# Minibinder variants against a bacterial GNAT family N-acetyltransferase

An arginine stands out at this site, projecting from a glycine-rich loop of the target, a bacterial GNAT family N-acetyltransferase. A 63-residue, three-helix minibinder meets this loop and the surrounding surface mainly through its second helix.

Target sequence: MAADLVWKHARFDALSVRELYALLQLRSAVFVVEQDCLFQDMDDSDAQAMHLMAWSGDRLLAYARCFGPGVKFGEASIGRVATHIAARGTGLGLLLVQKAIGLVSATWGTQPIRIGAQARLRKFYQGLGFDDMGIPYVEDGIDHLEMVWRPPTQEMTRHAQ

Starting binder: SELEEVKAELRELGEKARNAKSEEEYRYYRRLFYVVNYAFGFQSTQGEELMAVYREYADVLER

Modelled complex:
Amino acid sequence: MAADLVWKHARFDALSVRELYALLQLRSAVFVVEQDCLFQDMDDSDAQAMHLMAWSGDRLLAYARCFGPGVKFGEASIGRVATHIAARGTGLGLLLVQKAIGLVSATWGTQPIRIGAQARLRKFYQGLGFDDMGIPYVEDGIDHLEMVWRPPTQEMTRHAQ
Amino acid sequence: SELEEVKAELRELGEKARNAKSEEEYRYYRRLFYVVNYAFGFQSTQGEELMAVYREYADVLER
């Protein structure tokens, strides 16, 4: 399953019309239709994002948008993290976040990354190296918390060699 | 097991949505079903188990 995926990333202005439609459709399906939340999903930030997509043929199965520092937070950030319902429970969420961290580092340099995560995913993100910042909040009736990923220290890198 | 706990939670929410007495109550439980399904499915490799539960309630969730 995961081996059949085609990963692509593009700046807003480099997205094809079909790619843009598909990622907005997936975001709408997950955040608006499933989560029954009225909000302006298509905000002005999309023009400043690197858009990360995982394709199986013509079907977009996973998506995230990535930002450099100073756009959503002082740190770099990842948001709109979504998986298609057909791809849930396949390990794609882990791979998506790993790829997104790599994309932020490749695009804007290795640096801290801040996210707003659903509270139910705290341990999942902790396993990826994110730390809980002790800043809980509620968004649309769903508990959230801010978390920060920090690059591994040089000490850890030396041991891995 | 965490999987069995999540499946039980999803079934409870699915039944509450099925038996809802108002559109607002239906939308509330449908929403919670999807939130739980998304969060566990995002972090899990047990998709067949989750899809089976989803299919038990697809008629309710996609009405």

All structures and binding effects here are computed, not measured. Each mutant is made from and compared with the parent sequence, the best design up to that point.

## Mutant 1

The edit is alanine 39 to leucine in binder helix 2, where alanine rests against target Arg120 and Leu121. It is likely a setback for predicted binding, and the parent stays. Leucine keeps both neighbours and reaches target Gln118, but may be too bulky for the space.

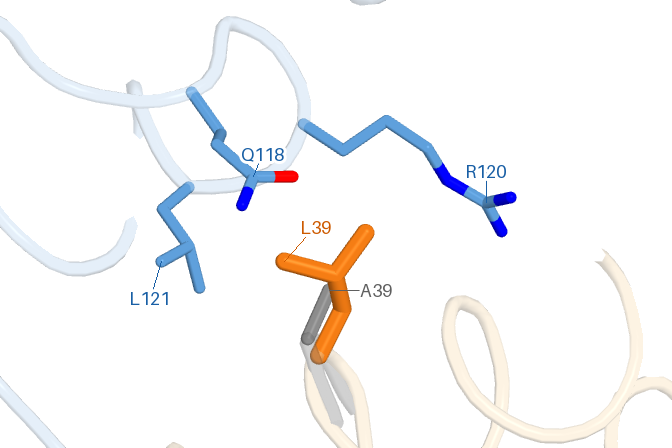
Alanine 39 to leucine, with the old side chain gray, the new one orange, and target Gln118, Arg120 and Leu121 blue. Throughout, dashed lines are the polar contacts of just the one model drawn; some don't hold up in repeat predictions, and the text doesn't count them.

## Mutant 2

The binder takes tyrosine 34 to asparagine, glycine 41 to aspartate and threonine 45 to histidine. Tyrosine lies against target Glu34, glycine shares a backbone hydrogen bond with target Gly89, and threonine grazes the same target loop. This binder is predicted to stick worse than the parent sequence and is set aside. It has no reliable placement, so contacts cannot explain the loss.

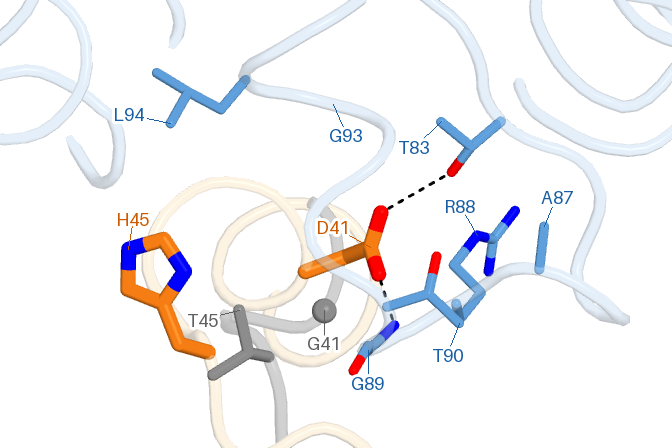
Glycine 41 to aspartate and threonine 45 to histidine, near target Arg88, Gly89 and Thr90.

## Mutant 3

The edits are arginine 27 to lysine, arginine 31 to phenylalanine and glycine 47 to tyrosine. Binder Arg27 forms a salt bridge with target Asp36, binder Arg31 hydrogen-bonds to the target backbone at Gln35 and Asp140, and the glycine bonds to target Gly89. Together, the edits strongly disfavor predicted binding and are dropped. The bound arrangement is uncertain, and no single edit can be blamed.

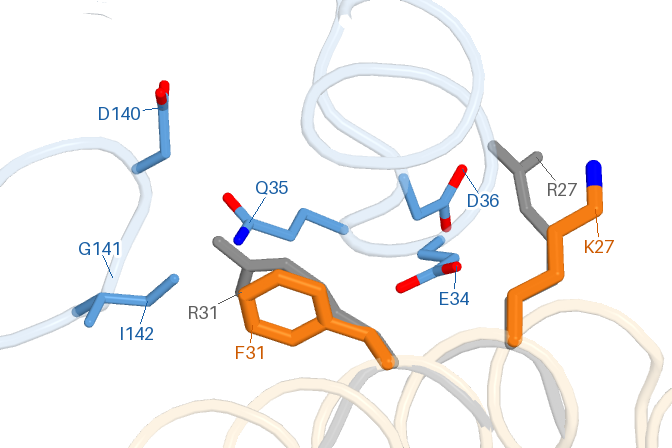
Arginine 31 to phenylalanine and arginine 27 to lysine, overlaid on the parent pose near target Gln35, Asp36 and Asp140.

## Mutant 4

Valine 35 to asparagine replaces a helix 2 side chain that leans on target Ile142. In the model, this neither helps nor hurts binding, so valine stays. Asparagine only brushes target Gln118 and Ile142, and binder Arg31 also loses contact with that isoleucine, suggesting this packing contributes little.

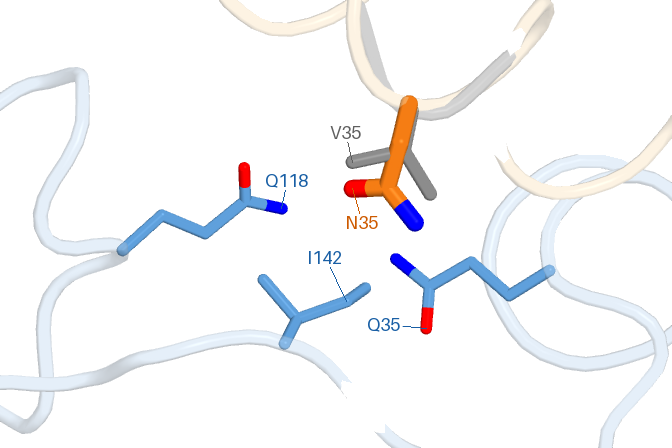
Valine 35 to asparagine, with target Gln35, Gln118 and Ile142.

## Mutant 5

The edit is arginine 31 to leucine. Besides its hydrogen bonds, this binder arginine lies along target Gln35, Asp36 and Ile142. Predicted binding worsens sharply, and the parent stands. No dependable complex emerges, but leucine offers neither charge nor side-chain hydrogen bonds, which probably matters beside two target aspartates.

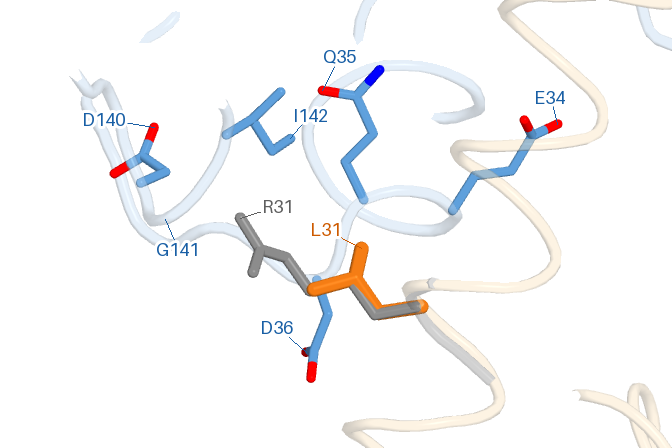
Arginine 31 to leucine, overlaid on the parent pose near target Asp36, Asp140 and Ile142.

## Mutant 6

Alanine 39 to aspartate revisits the binder position against target Arg120 and Leu121. With this edit present, the binder's hold is expected to loosen, so alanine remains. The model cannot place this mutant with certainty. Since leucine also loses here, small size may matter more than a possible charge pair with the target arginine.

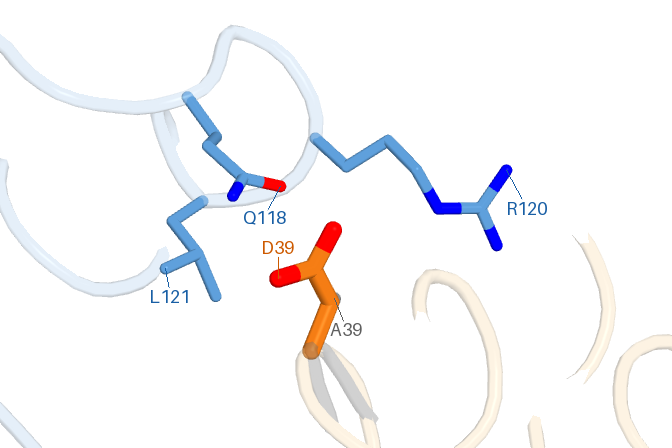
Alanine 39 to aspartate, with target Gln118, Arg120 and Leu121.

## Mutant 7

Asparagine 37 to phenylalanine replaces a helix 2 residue that hydrogen-bonds to target Arg88. It is likely a large improvement in predicted binding, and the mutant becomes the parent sequence. The ring settles against target Ile85 and Arg88. Covering the isoleucine and the long arginine side chain plausibly gains more than a hydrogen bond for which water competes.

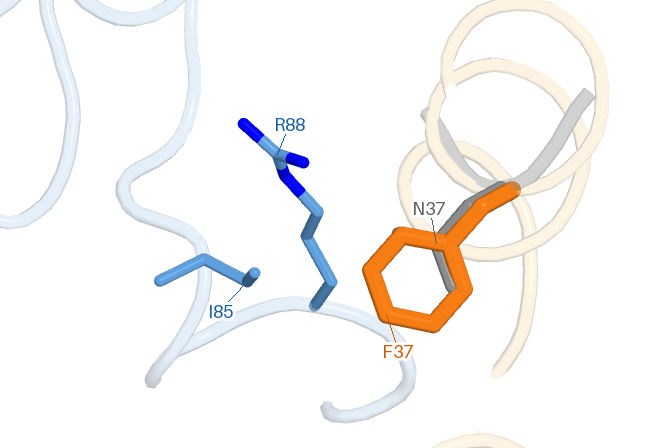
Asparagine 37 to phenylalanine, with target Ile85 and Arg88.

## Mutant 8

Helix 2 takes arginine 27 to lysine, arginine 30 to valine and arginine 31 to asparagine. On the target, these arginines respectively engage Asp36, the Val33 backbone, and the Gln35 and Asp140 backbones. The resulting binder is predicted to stick far worse than the parent sequence and is discarded. Its position is unresolved, though losing positive charge beside an acidic patch is a plausible cause.

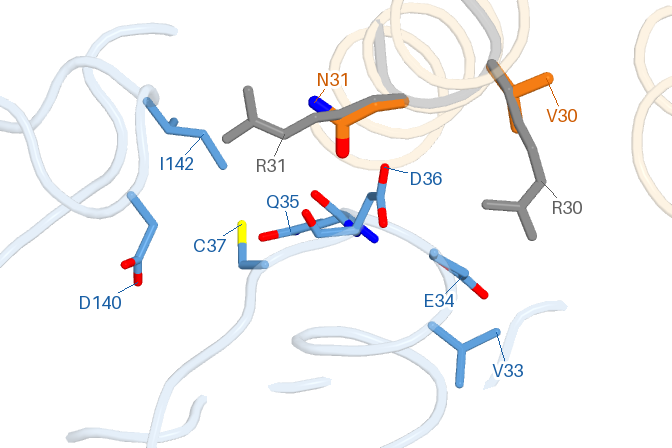
Arginine 31 to asparagine and arginine 30 to valine, overlaid on the parent pose near target Val33, Asp36 and Asp140.

## Mutant 9

Arginine 31 to lysine changes the binder residue touching target Gln35, Asp36, Asp140 and Ile142. This edit favors predicted binding and joins the parent sequence. Lysine keeps the hydrogen bond to the target Asp140 backbone and most of the packing, but gives up the bond to target Gln35. Its slimmer tip may fit a positive charge here more comfortably.

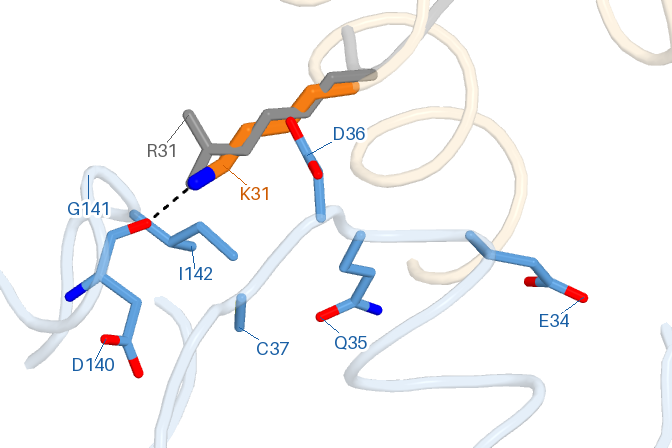
Arginine 31 to lysine, with target Gln35, Asp36, Asp140 and Ile142.

## Mutant 10

Glycine 41 to serine adds a side chain where the binder backbone bonds to target Gly89. The edit hurts computed binding and is not kept. The backbone bond survives, but serine now presses on target Arg88 while binder Phe37 loses that contact. Serine may therefore interfere with the ring's packing.

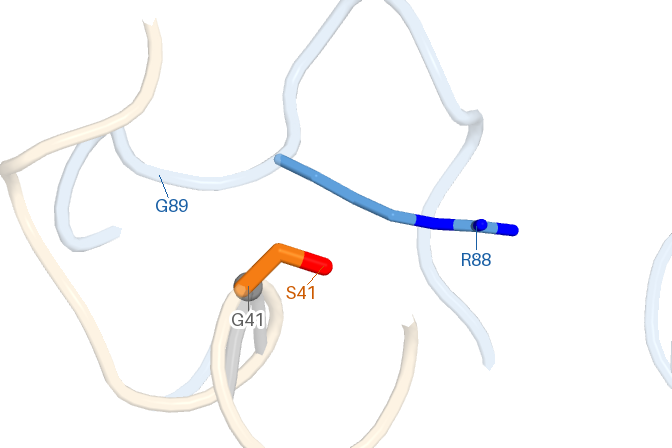
Glycine 41 to serine, with target Arg88 and Gly89.

## Mutant 11

The edits are leucine 32 to methionine, tyrosine 38 to alanine and glutamine 46 to phenylalanine. Leucine has no lasting target contact, tyrosine touches target Val30, Ala82 and Arg88 and bonds to the Val81 backbone, and glutamine pairs its backbone with target Gly89. Predicted binding improves, and all three edits carry forward.

Binder Met32 still lacks a steady partner, Ala38 touches only target Arg88, and binder Phe46 preserves the backbone bond. The contacts do not explain the gain, and no edit can be credited alone.

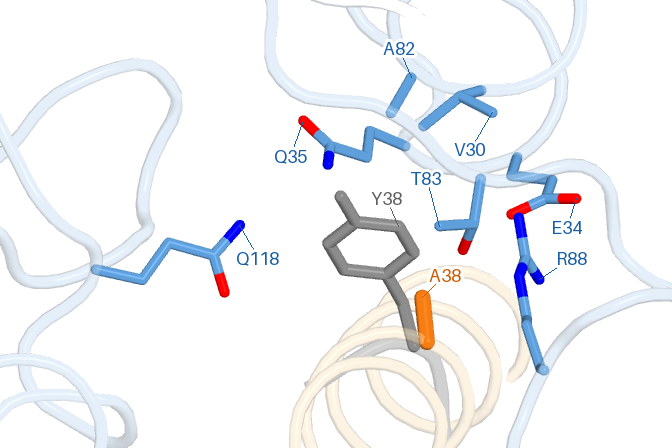
Tyrosine 38 to alanine, with target Val30, Ala82 and Arg88.

## Mutant 12

Glutamine 43 to serine shortens a helix 2 residue lying on target Leu121 and Phe124. With serine present, the binder's grip is expected to hold, and the parent is unchanged. Only the contact with target Phe124 remains, so reaching the leucine from here seems dispensable.

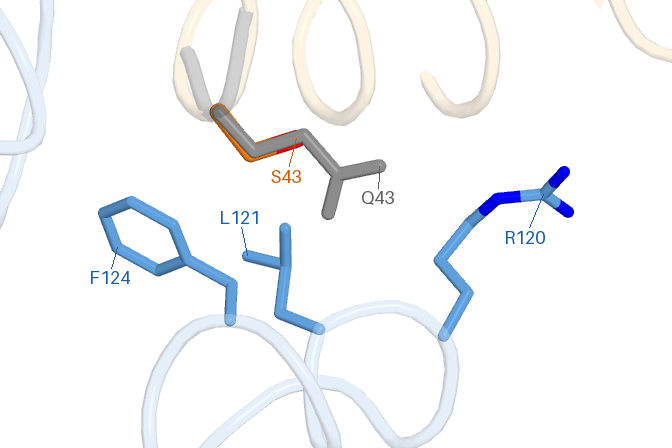
Glutamine 43 to serine, with target Arg120, Leu121 and Phe124.

## Mutant 13

Leucine 13 to tyrosine alters a helix 1 position with no persistent target contact. The prediction is a wash, and leucine stays. Tyrosine finds no regular partner on the target either, which probably explains the indifference.

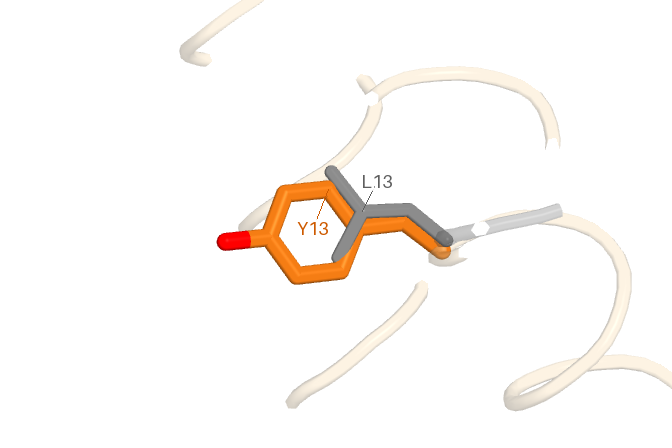
Leucine 13 to tyrosine, with no target residue near enough to draw.

## Mutant 14

Glutamine 43 to isoleucine returns to the binder position against target Leu121 and Phe124. This binder is predicted to stick about as well as the parent sequence, which is retained. Isoleucine keeps both contacts, while binder Phe42 gains a backbone bond to target Gly93 and loses touch with target Leu121. Position 43 appears tolerant of both polar and nonpolar side chains.

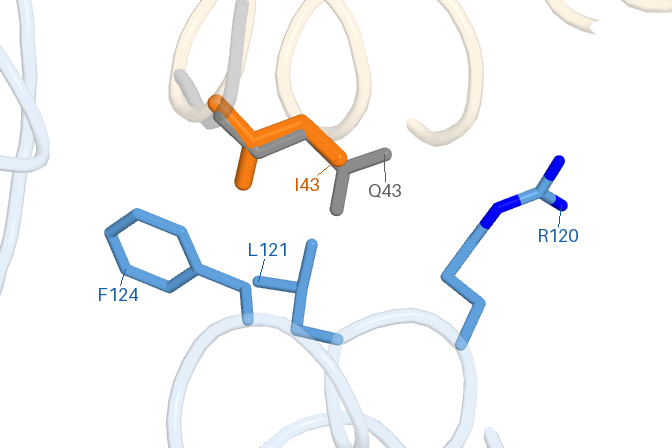
Glutamine 43 to isoleucine, with target Arg120, Leu121 and Phe124.

## Mutant 15

The binder takes arginine 30 to valine, valine 36 to glutamate and methionine 51 to leucine. The old residues respectively bond to the target Val33 backbone, rest on target Arg120 and skim target Ile85. The combination strongly disfavors modelled binding and is dropped. Without a trustworthy structure the cause stays open, although mutant 8 shares the loss of binder Arg30.

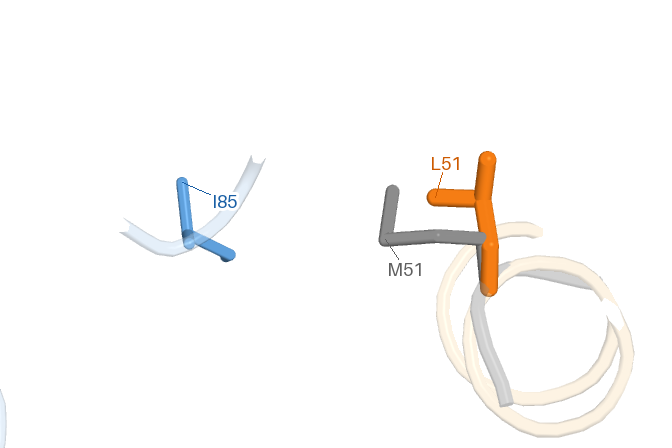
Methionine 51 to leucine, overlaid on the parent pose beside target Ile85.

## Mutant 16

Lysine 31 to glutamine replaces the binder residue that contacts target Gln35, Asp36 and Ile142 and bonds to the Asp140 backbone. The edit hurts computed binding badly, so lysine stays.

Glutamine bonds to the target backbone at both Gln35 and Asp140 but no longer lies against target Asp36 or Ile142. Binder Arg30 gains a bond to the target Glu34 backbone, and binder Ala38 leaves target Arg88. Hydrogen bonds alone seem insufficient, and a need for positive charge fits every variant at this position.

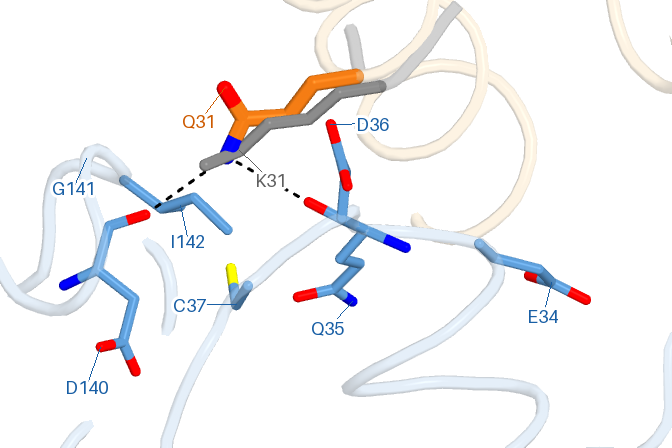
Lysine 31 to glutamine, with target Gln35, Asp36, Asp140 and Ile142.

## Mutant 17

The edits are glutamate 9 to aspartate, phenylalanine 37 to leucine and glutamine 43 to glutamate. Binder Glu9 forms a salt bridge with target Arg120, the ring covers target Ile85 and Arg88, and glutamine meets target Leu121 and Phe124. Predicted binding worsens, and the parent stands. Binder Asp9 loses the bridge, Leu37 reaches only target Ile85, and binder Glu43 keeps both neighbours. The shorter reach at positions 9 and 37 may contribute, but the effects are not separated.

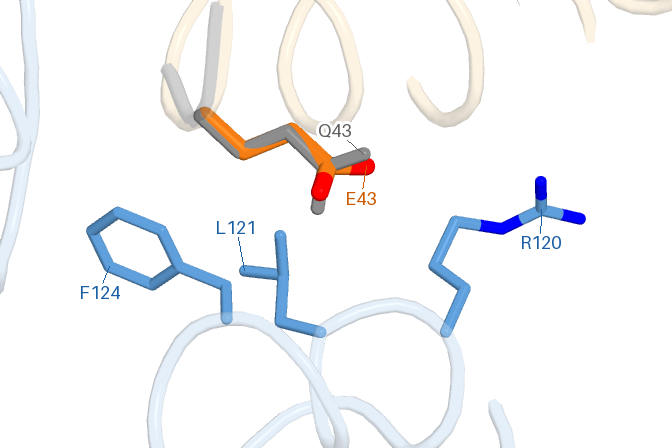
Glutamine 43 to glutamate, with target Arg120, Leu121 and Phe124.

## Mutant 18

Helix 2 takes arginine 30 to leucine, valine 35 to tryptophan and phenylalanine 37 to glutamate. On the target, the old residues respectively meet the Val33 backbone, Ile142, and Ile85 with Arg88. With these edits present, the hold is expected to loosen greatly, and none is kept. No convincing bound arrangement emerges, so a lost hydrogen bond, crowding and lost ring packing all remain possible causes.

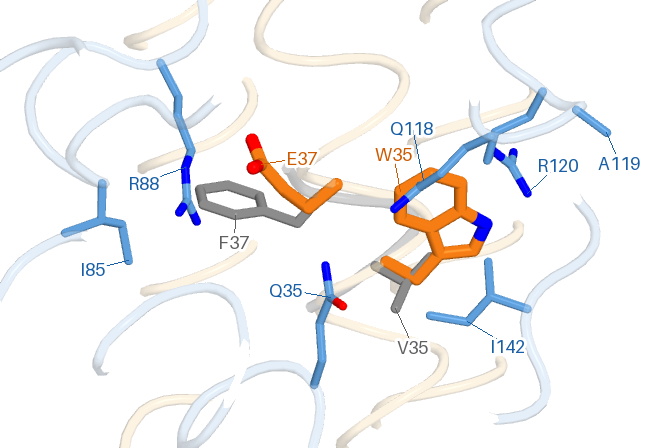
Valine 35 to tryptophan and phenylalanine 37 to glutamate, overlaid on the parent pose near target Ile85, Arg88 and Ile142.

## The resulting design

Mutant 11 is the best overall, with a confidently modelled interface and far better predicted binding than the start. It carries arginine 31 to lysine, leucine 32 to methionine, asparagine 37 to phenylalanine, tyrosine 38 to alanine and glutamine 46 to phenylalanine.

Final binder: SELEEVKAELRELGEKARNAKSEEEYRYYRKMFYVVFAAFGFQSTFGEELMAVYREYADVLER

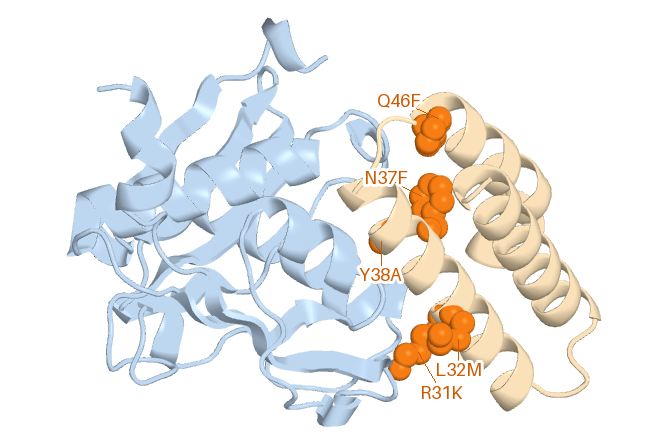
The final complex, with the target pale blue, the binder pale orange and side chains that differ from the start as orange spheres.

## What this target wants

The predictions favor an aromatic ring at binder position 37, against target Ile85 and Arg88, and a positive charge at binder position 31, preferably lysine, beside target Asp36 and Asp140. They also favor keeping binder Ala39 and Gly41 small. Alanine suffices at binder position 38, at least alongside its companion edits.

The modelled interface also rests on binder Phe42 in a largely hydrophobic pocket, backbone bonds to target Gly89 and Gly91, and a hydrogen bond from binder Arg30 to target Val33. Salt bridges join binder Glu9 to target Arg120 and binder Arg27 to target Asp36. None of these side chains is tested alone.

Binder positions 13, 35 and 43 tolerate the single edits tried, without predicted gain. The predictions argue against an uncharged residue at binder position 31 or added bulk at 39 or 41 and, less directly, against replacing binder Arg30 or Phe37.